# Reviewing a nanobody against a bacterial DUF2442 protein

The target is a bacterial DUF2442 domain-containing protein, and the sequence used may be just one domain of it.

Target sequence: MREYYDEKIKDIVFVASEIICAKSVEPLENYRLLITFSNCEKKVYDALALLEKPNFAPLKNKAFFNTARVECGTVVWNDELDLCPEDLWEKSKTI

Starting nanobody (VHH): QVQLVESGGGLVQAGGSLRLSCAASGFTGSPIVMAWYRQAPGKEREWVAAINYRFDEPKYADSVKGRFTISRDNAKNTVYLQMNSLKPEDTAVYYCYVYTDEEYWGQGTQVTVSA

Computed backbone of the complex, before any changes:
């Protein structure tokens, strides 16, 4: 949900913005993910830098990386490896 | 000690079928992923199919979707690759791959598809 100030009415307007979340994911070459979001937009998330972090290093395994799926609005590999939903939208690039 | 034993490779004519098996033993924990890779002469080893143990959901490379099926037998710690509608370009050494906390590779089994 977003809030903004509307100068014409000089009040705060609540926009019932939908929470934008991941709906599907397709692994691409070079540790990238093609993500379709709830607003029907498609973006590419580059996971390469993430793989340098110790807890994400197992995803350097292409077989593991390629088993990505969407659960609860984000990308998940197992109970301990998932992506932050806000990062998916903000750090992914529109195609 | 961890062992991966592949079987089922061989020579087959185009349009034929083969079923590969990989028996895995010696793990101290549960697998995270079991997969098949392949390497054709002069090419890089490439991923073919995988099963994520949490989701129990198979995934496939685009080049084999609709033709290959990966499956597993939980009781036997065995993963299979059913290969149908084989093409000469499927000719390769096929490797069983298991990821736990470390990577394990089988020795490979040759699949040759003649025209």
């Amino acid at each position: 949900m977003r809030e903004y100030y509307d100068e014409k009415i000089k009040d705060i307007v609540f926009v019932a913005s939908e929470i934008i979340c991941a709906k599907s994911v397709e692994p691409l070459e070079n540790y990238r993910l093609l993500i379709t979001f709830s607003n029907c937009e498609k973006k590419v998330y580059d996971a390469l830098a993430l793989l340098e972090k110790p807890n994400f290093a197992p995803l350097k395994n292409k077989a593991f990386f390629n088993t990505a799926r969407v659960e609860c609005g984000t990308v998940v590999w197992n109970d301990e490896l998932d992506l932050c939903p806000e990062d998916l939208w903000e750090k992914s690039k529109t195609i | 000690q961890v062992q991966l034993v592949e079987s089922g490779g061989g020579l087959v004519q185009a349009g034929g079928s083969l079923r590969l098996s990989c028996a895995a033993s010696g793990f101290t924990g549960s697998p995270i992923v079991m997969a098949w890779y392949r390497q054709a002469p002069g090419k890089e080893r490439e991923w073919v199919a995988a099963i994520n143990y949490r989701f129990d959901e198979p995934k496939y490379a685009d080049s084999v979707k609709g033709r290959f099926t990966i499956s597993r037998d939980n009781a036997k710690n065995t993963v299979y690759l059913q290969m149908n509608s084989l093409k000469p370009e499927d000719t390769a050494v096929y490797y069983c791959y298991v990821y736990t906390d470390e990577e394990y590779w089988g020795q490979g089994t040759q699949v040759t598809v003649s025209a």

Numbering is sequential along each chain and follows no antibody scheme. The site on the target combines helical residues (Pro58, Ala63, Phe64, Asn66, Thr67), strand residues (Arg69, Glu71, Val76, Trp77, Asn78) and loop residues (Asn61, Ala68, Asp79). The binder initially meets the helical side mainly with CDR1, CDR3 and framework residues, and the strands with CDR2.

Nothing here is measured in a lab: every structure and every effect is a computational prediction. All mutations are in the binder, and each mutant is built on and compared with the incumbent, the best design so far.

## 1. Arg54Ala and Glu57Pro

Incorporating Arg54Ala and Glu57Pro is predicted to reduce affinity. In CDR2, Arg54 forms salt bridges with target Glu71 and Asp79, and Glu57 forms one with target Arg69. The mutant can make none of these and has no reliable pose. Proline may also strain the loop, but the effects cannot be separated.

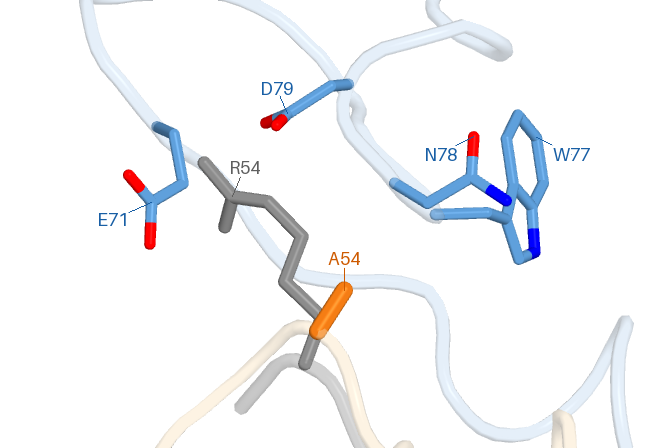
Arg54Ala beside target Glu71, Trp77, Asn78 and Asp79, with the old side chain gray, the new one orange and target residues blue. Throughout, dashed lines are the polar contacts of just the one model drawn; the description keeps to bonds found in a majority of the models.

## 2. Phe55Tyr

The predicted affinity class for Phe55Tyr is compromised. Phe55 in CDR2 rests against target Arg69, Val76 and Trp77. Tyrosine keeps Arg69 but trades the other two for Asn78, and binder Arg54 loses its bridge to target Glu71. The added hydroxyl seems poorly suited to this partly nonpolar patch.

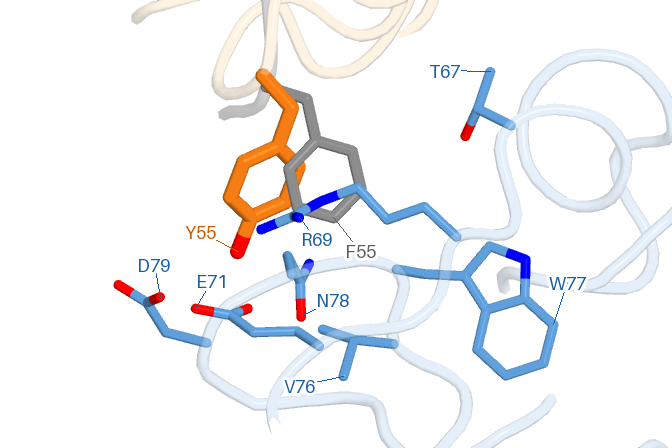
Phe55Tyr among target Arg69, Glu71, Val76, Trp77 and Asn78.

## 3. Ala50Gly, Tyr97Ile and Tyr99Ser

The expected effect of Ala50Gly, Tyr97Ile and Tyr99Ser on affinity is detrimental. Ala50 in CDR2 only grazes the target. In CDR3, Tyr97 hydrogen-bonds to target Asn61, and Tyr99 covers target Pro58, Asn61 and Phe64. Shrinking all three may remove too much surface, and the model cannot place the mutant with confidence.

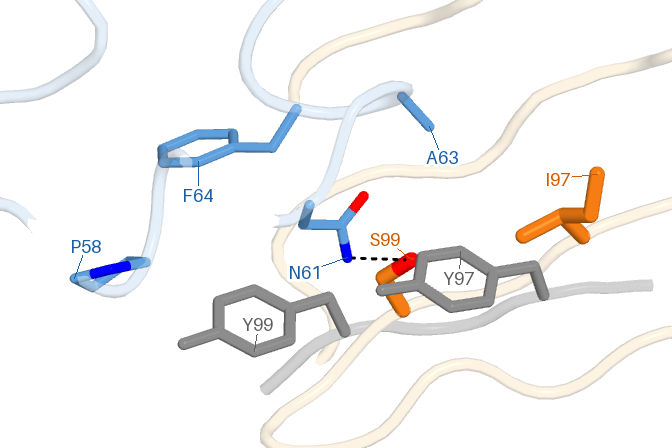
Tyr97Ile and Tyr99Ser near target Pro58, Asn61, Ala63 and Phe64.

## 4. Tyr99Gln

Incorporating Tyr99Gln is predicted to leave affinity about the same. Glutamine gives up the ring's packing but hydrogen-bonds to the backbone of target Pro58, apparently an even exchange. The starting design remains the incumbent.

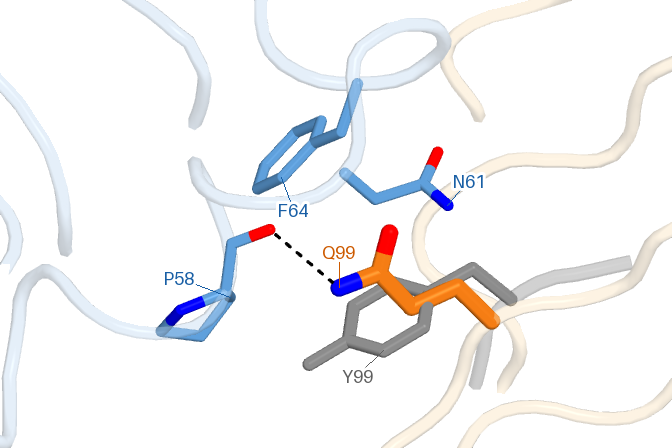
Tyr99Gln next to target Pro58, Asn61 and Phe64.

## 5. Ile32Tyr and Arg54Tyr

For Ile32Tyr with Arg54Tyr, the predicted affinity class is improved. In CDR1, Ile32 touches only target Phe64, while tyrosine also reaches Pro58. Tyr54 gives up both salt bridges but still lies against target Asn78 and Asp79. Framework Tyr37 and Trp47 lose some packing. Wider coverage from position 32 may outweigh these losses, although neither mutation is isolated. Both are carried forward.

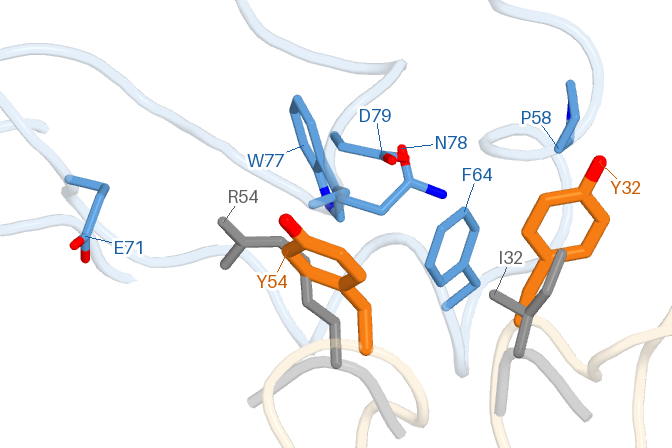
Ile32Tyr and Arg54Tyr with target Pro58, Phe64, Glu71, Asn78 and Asp79.

## 6. Tyr32Arg, Tyr97Thr and Tyr99Gln

Together, Tyr32Arg, Tyr97Thr and Tyr99Gln have a beneficial predicted effect on affinity. Arg32 retains the contacts with target Pro58 and Phe64, plausibly through its long aliphatic stem. Thr97 drops the hydrogen bond to target Asn61, while Gln99 touches Asn61 and bonds to the Pro58 backbone.

Framework Tyr37 and Trp47 regain contact with target Ala63, including a backbone hydrogen bond from Tyr37, though binder Lys59 loses its bond to target Ala68. Better seating of the framework may explain the gain. All three mutations enter the incumbent.

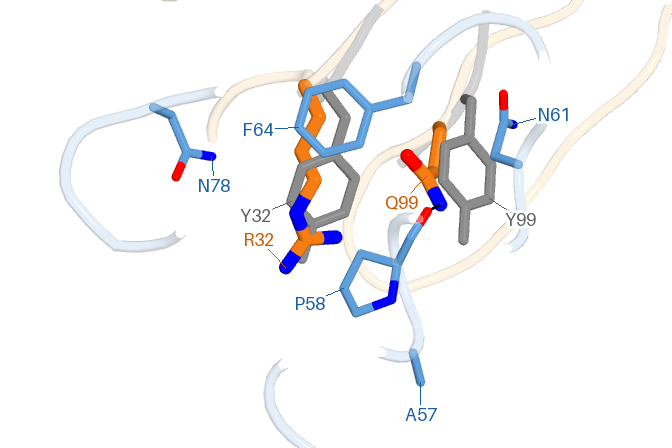
Tyr32Arg and Tyr99Gln around target Pro58, Asn61 and Phe64.

## 7. Tyr54Asn and Lys59Ile

Incorporating Tyr54Asn and Lys59Ile is expected to lower affinity. Asn54 keeps target Asn78 but loses Asp79. Ile59, also in CDR2, adds target Asn66 to lysine's contact with Thr67. Binder Ala50 and Phe55 each lose a contact too. The shorter reach at 54 is a possible cause, but the pair leaves this open.

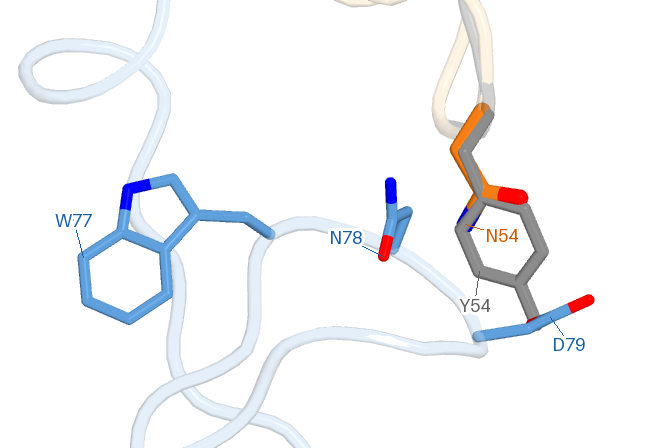
Tyr54Asn beside target Trp77, Asn78 and Asp79.

## 8. Tyr54Arg and Gln99Tyr

The predicted affinity class for Tyr54Arg with Gln99Tyr is essentially unaltered, so the incumbent stays. Arg54 restores the bridges to target Glu71 and Asp79, and Tyr99 swaps the backbone hydrogen bond for contact with target Phe64. This mutant differs from the start only by Arg32 and Thr97, which suggests that those two together can supply much of the progress so far.

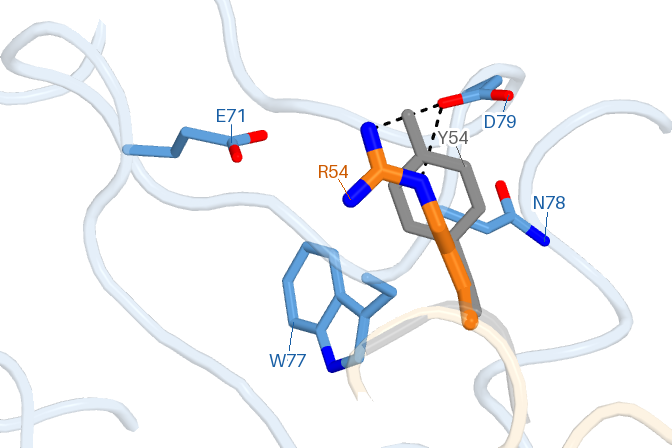
Tyr54Arg with target Glu71, Trp77, Asn78 and Asp79.

## 9. Asn52His

The predicted effect of Asn52His on affinity is strongly detrimental. Asn52 in CDR2 hydrogen-bonds to target Thr67 and the backbone of Trp77, linking the helical and strand sides of the site. Histidine yields no dependable pose, probably because its bulkier ring cannot reproduce that geometry.

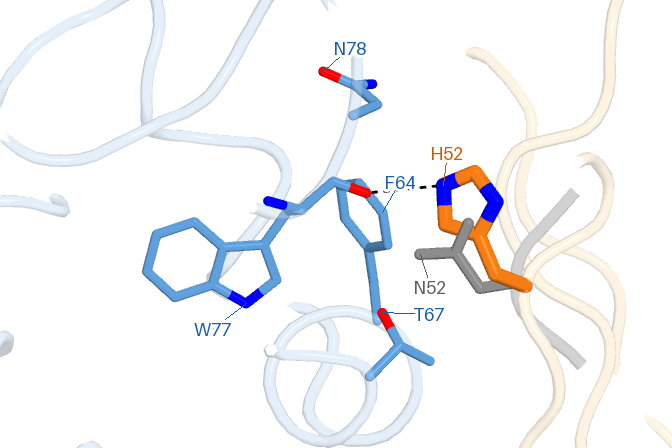
Asn52His among target Phe64, Thr67, Trp77 and Asn78.

## 10. Phe55Tyr and Glu57Gln

Incorporating Phe55Tyr and Glu57Gln is predicted to reduce affinity sharply. Tyr55 exchanges target Glu71 for Asn78, and binder Tyr54 loses target Asp79. Neutral Gln57 merely brushes target Arg69, where glutamate formed a salt bridge. Losing that charge pair likely adds to the cost seen with Phe55Tyr alone.

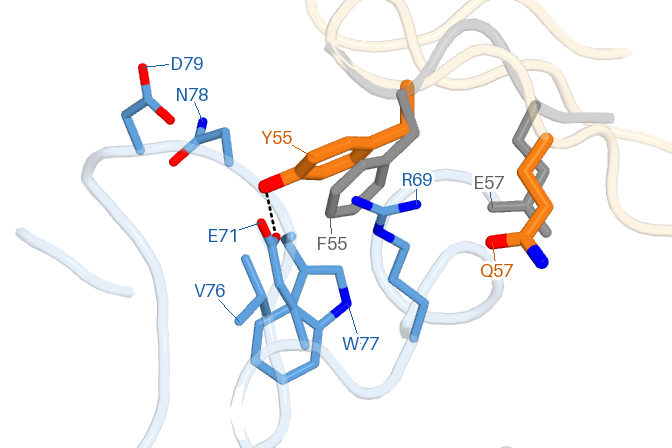
Phe55Tyr and Glu57Gln near target Arg69, Glu71, Val76, Trp77 and Asn78.

## 11. Tyr54Arg and Phe55Tyr

For Tyr54Arg with Phe55Tyr, the predicted affinity class is severely compromised. The incumbent's two rings span the target from Arg69 to Asp79, whereas the mutant's placement is uncertain. Arg54 is tolerated in mutant 8, so suspicion falls on Tyr55 or on the combination.

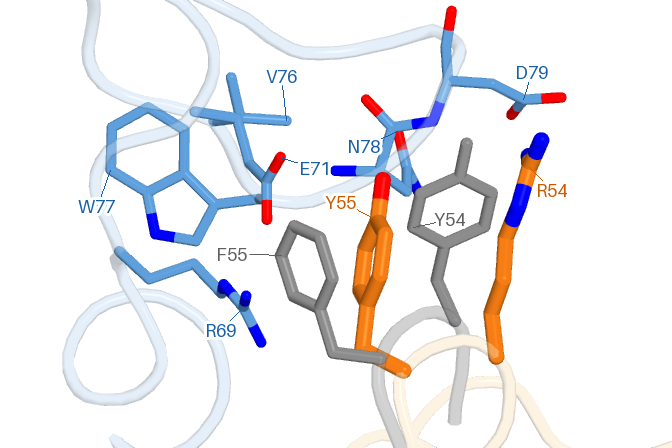
Tyr54Arg and Phe55Tyr, laid onto the incumbent's pose, with target Arg69, Glu71, Val76, Trp77, Asn78 and Asp79.

## 12. Val33Thr

The expected effect of Val33Thr on affinity is highly detrimental. Val33 in CDR1 sits against target Ala63 and Phe64. Threonine has nearly the same shape, yet no credible pose emerges. The likely problem is a hydroxyl replacing a methyl group against a nonpolar surface, where it would shed water without gaining a good partner.

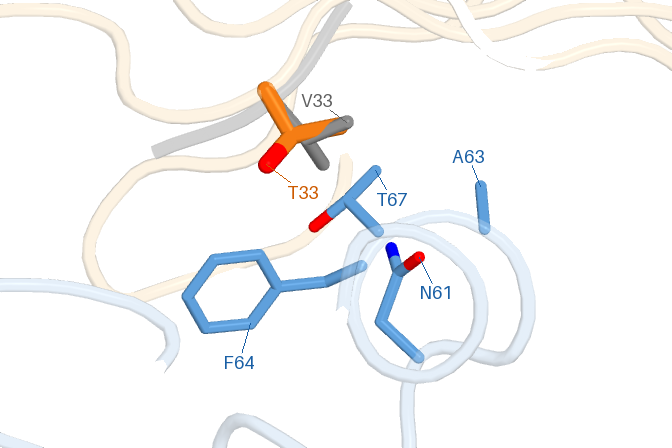
Val33Thr, laid onto the incumbent's pose, beside target Asn61, Ala63, Phe64 and Thr67.

## 13. Tyr54Leu

Incorporating Tyr54Leu is predicted to weaken binding. Leucine keeps target Asn78 but loses Asp79, and a regained hydrogen bond from binder Lys59 to target Ala68 does not compensate. Tyrosine and arginine both reach Asp79, so length with a polar tip appears to suit this position.

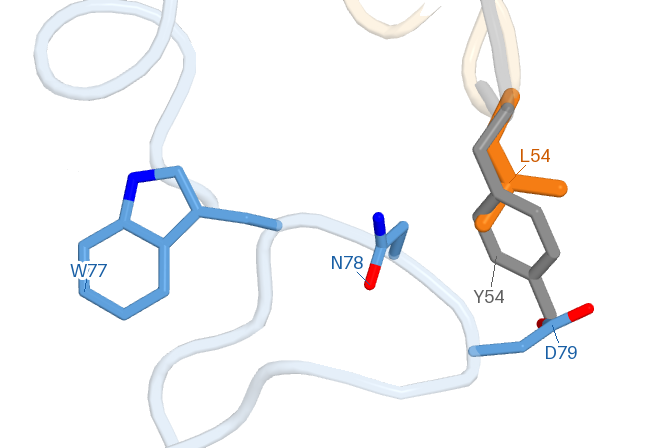
Tyr54Leu next to target Trp77, Asn78 and Asp79.

## 14. Tyr54Ser and Phe55Gly

The predicted affinity class for Tyr54Ser with Phe55Gly is badly compromised. Both rings that cover the target's strand side disappear, including the one against Val76 and Trp77. The model finds no convincing arrangement, presumably because too little of CDR2 remains to fill that surface.

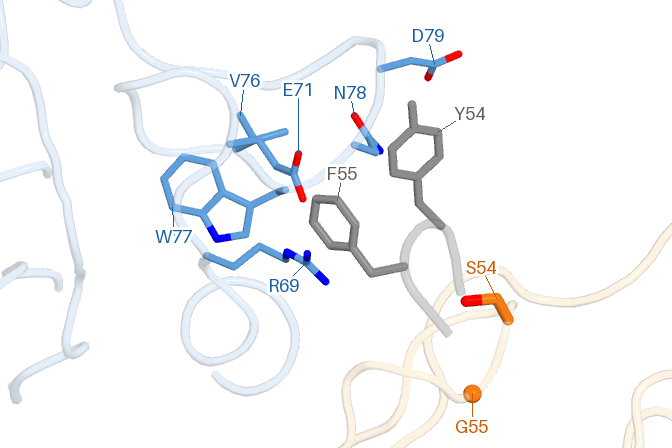
Tyr54Ser and Phe55Gly, laid onto the incumbent's pose, with target Arg69, Val76, Trp77, Asn78 and Asp79.

## 15. Arg32Tyr and Glu57Trp

The predicted effect of Arg32Tyr and Glu57Trp on affinity is strongly detrimental. Tyr32 keeps target Pro58 and Phe64. Trp57 leans on target Arg69 but cannot form a salt bridge. Binder Tyr37 and Gln99 lose their hydrogen bonds to the target backbone, although other bonds appear. Since Tyr32 features in an earlier incumbent, the lost charge at 57 is the likelier cause.

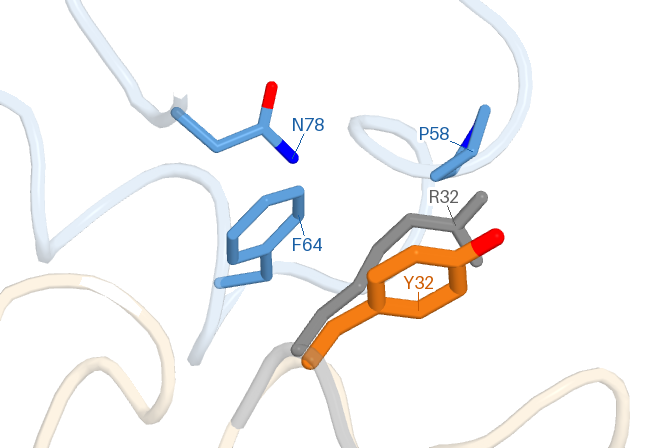
Arg32Tyr beside target Pro58, Phe64 and Asn78.

## 16. Tyr54Leu and Gln99Glu

Incorporating Tyr54Leu and Gln99Glu is expected to reduce affinity. Leu54 again misses target Asp79. Glu99 keeps only target Asn61 and loses the bond to the Pro58 backbone, as expected when a donor amide becomes a carboxylate. Tyr54Leu is unfavorable alone, so the share due to Gln99Glu is unclear.

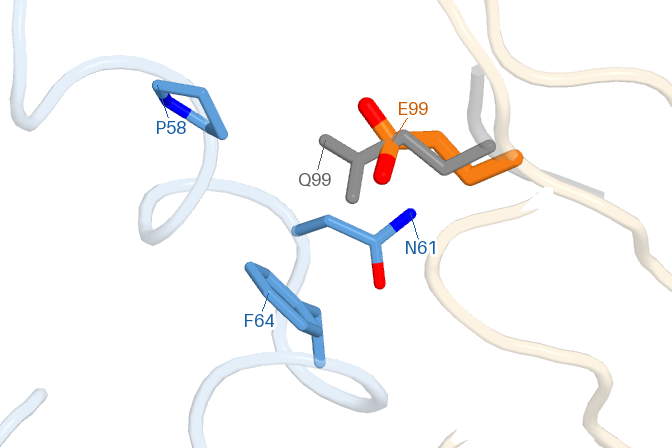
Gln99Glu near target Pro58, Asn61 and Phe64.

## 17. Val33Thr, Phe55Lys and Gln99Thr

For Val33Thr, Phe55Lys and Gln99Thr together, the predicted affinity class is severely compromised, and the pose is unresolved. Lys55 would replace a ring with a positive charge near target Arg69, and Thr99 may be too short to reach target Pro58. Val33Thr alone is enough for a loss this large, so the other two cannot be judged.

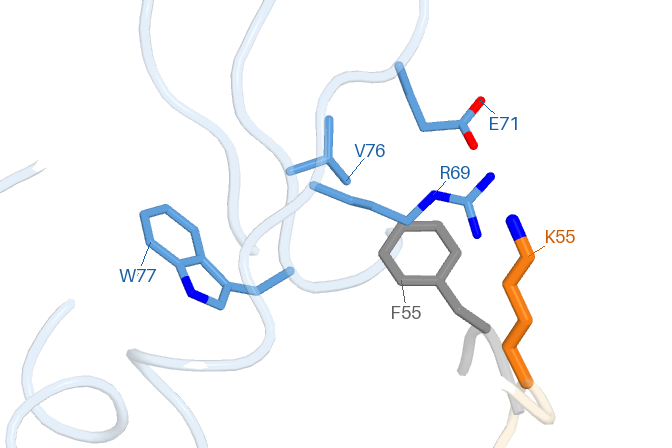
Phe55Lys, laid onto the incumbent's pose, among target Arg69, Glu71, Val76 and Trp77.

## 18. Tyr53Val

The predicted effect of Tyr53Val on affinity is beneficial. Neither side chain at this CDR2 position touches the target consistently, so contacts do not explain the gain. Valine might influence the shape of the loop between binder Asn52 and Tyr54, but that is conjecture. The mutation is carried forward.

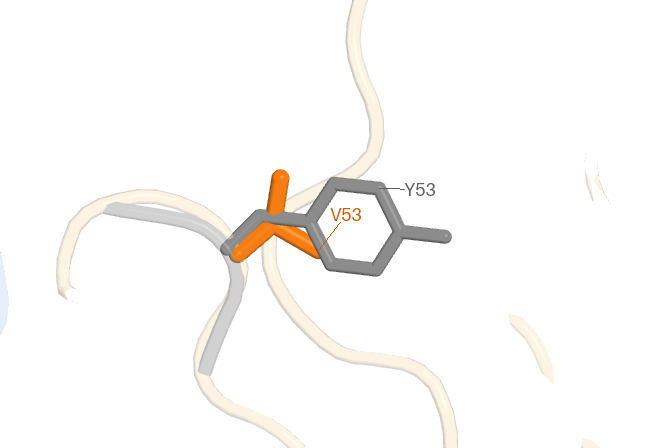
Tyr53Val, with no target residue close enough to be drawn.

## 19. Glu57Asn and Glu103Asp

Incorporating Glu57Asn and Glu103Asp is predicted to reduce affinity greatly. Glu57 pairs with target Arg69, and Glu103 in CDR3 hydrogen-bonds to target Asn61. Both replacements are shorter, Asn57 is also uncharged, and the mutant has no trustworthy pose. This fits the other losses at 57, though Asp103 may contribute.

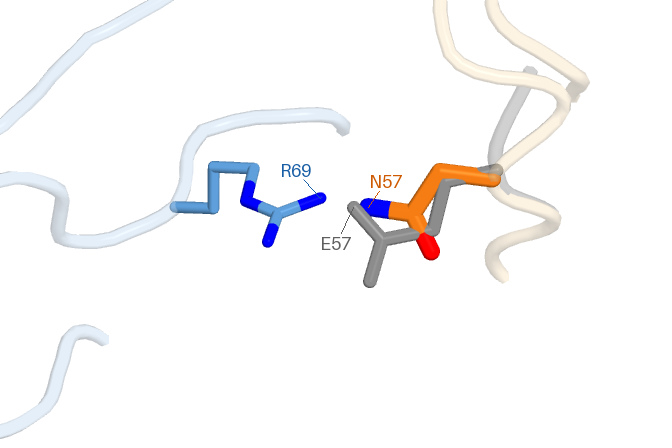
Glu57Asn, laid onto the incumbent's pose, beside target Arg69.

## The final design

Mutant 18 is the best overall. It carries Ile32Arg, Tyr53Val, Arg54Tyr, Tyr97Thr and Tyr99Gln relative to the start, has a confidently modelled interface and is predicted to bind far better.

Final sequence: QVQLVESGGGLVQAGGSLRLSCAASGFTGSPRVMAWYRQAPGKEREWVAAINVYFDEPKYADSVKGRFTISRDNAKNTVYLQMNSLKPEDTAVYYCTVQTDEEYWGQGTQVTVSA

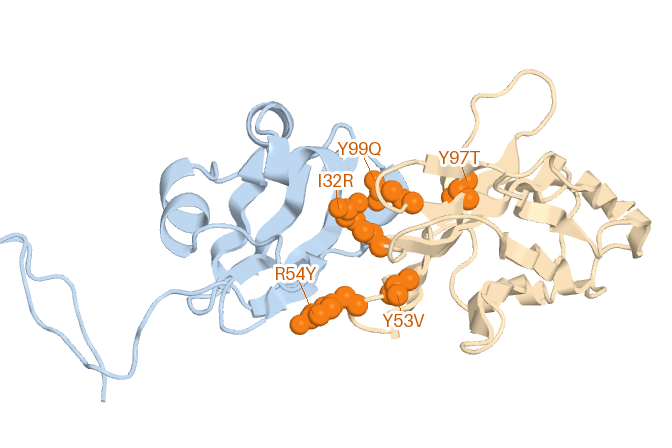
The final complex, with the target pale blue, the binder pale orange and side chains that differ from the start as orange spheres.

## What this target wants from a binder

On the target's helical side, the predictions favor nonpolar Val33 against Ala63 and Phe64, with framework Tyr37 and Trp47 also seated on Ala63. A long side chain at binder position 32 spans target Pro58 and Phe64, and the best designs pair arginine there with a small Thr97. Position 99 accepts glutamine or tyrosine.

Toward the strands, the predictions favor binder Asn52 bridging target Thr67 and Trp77, Phe55 against target Val76 and Trp77, and Glu57 paired with target Arg69. Every mutant that changes one of these three fares worse, although position 57 is never changed alone. Position 54 appears to need tyrosine or arginine to reach target Asp79, and valine is preferred to tyrosine at 53 for reasons the contacts do not show.

The changes to avoid, by these predictions, are an added hydroxyl at binder position 33 or 55, histidine at 52, a shorter side chain at 54 and loss of the negative charge at 57.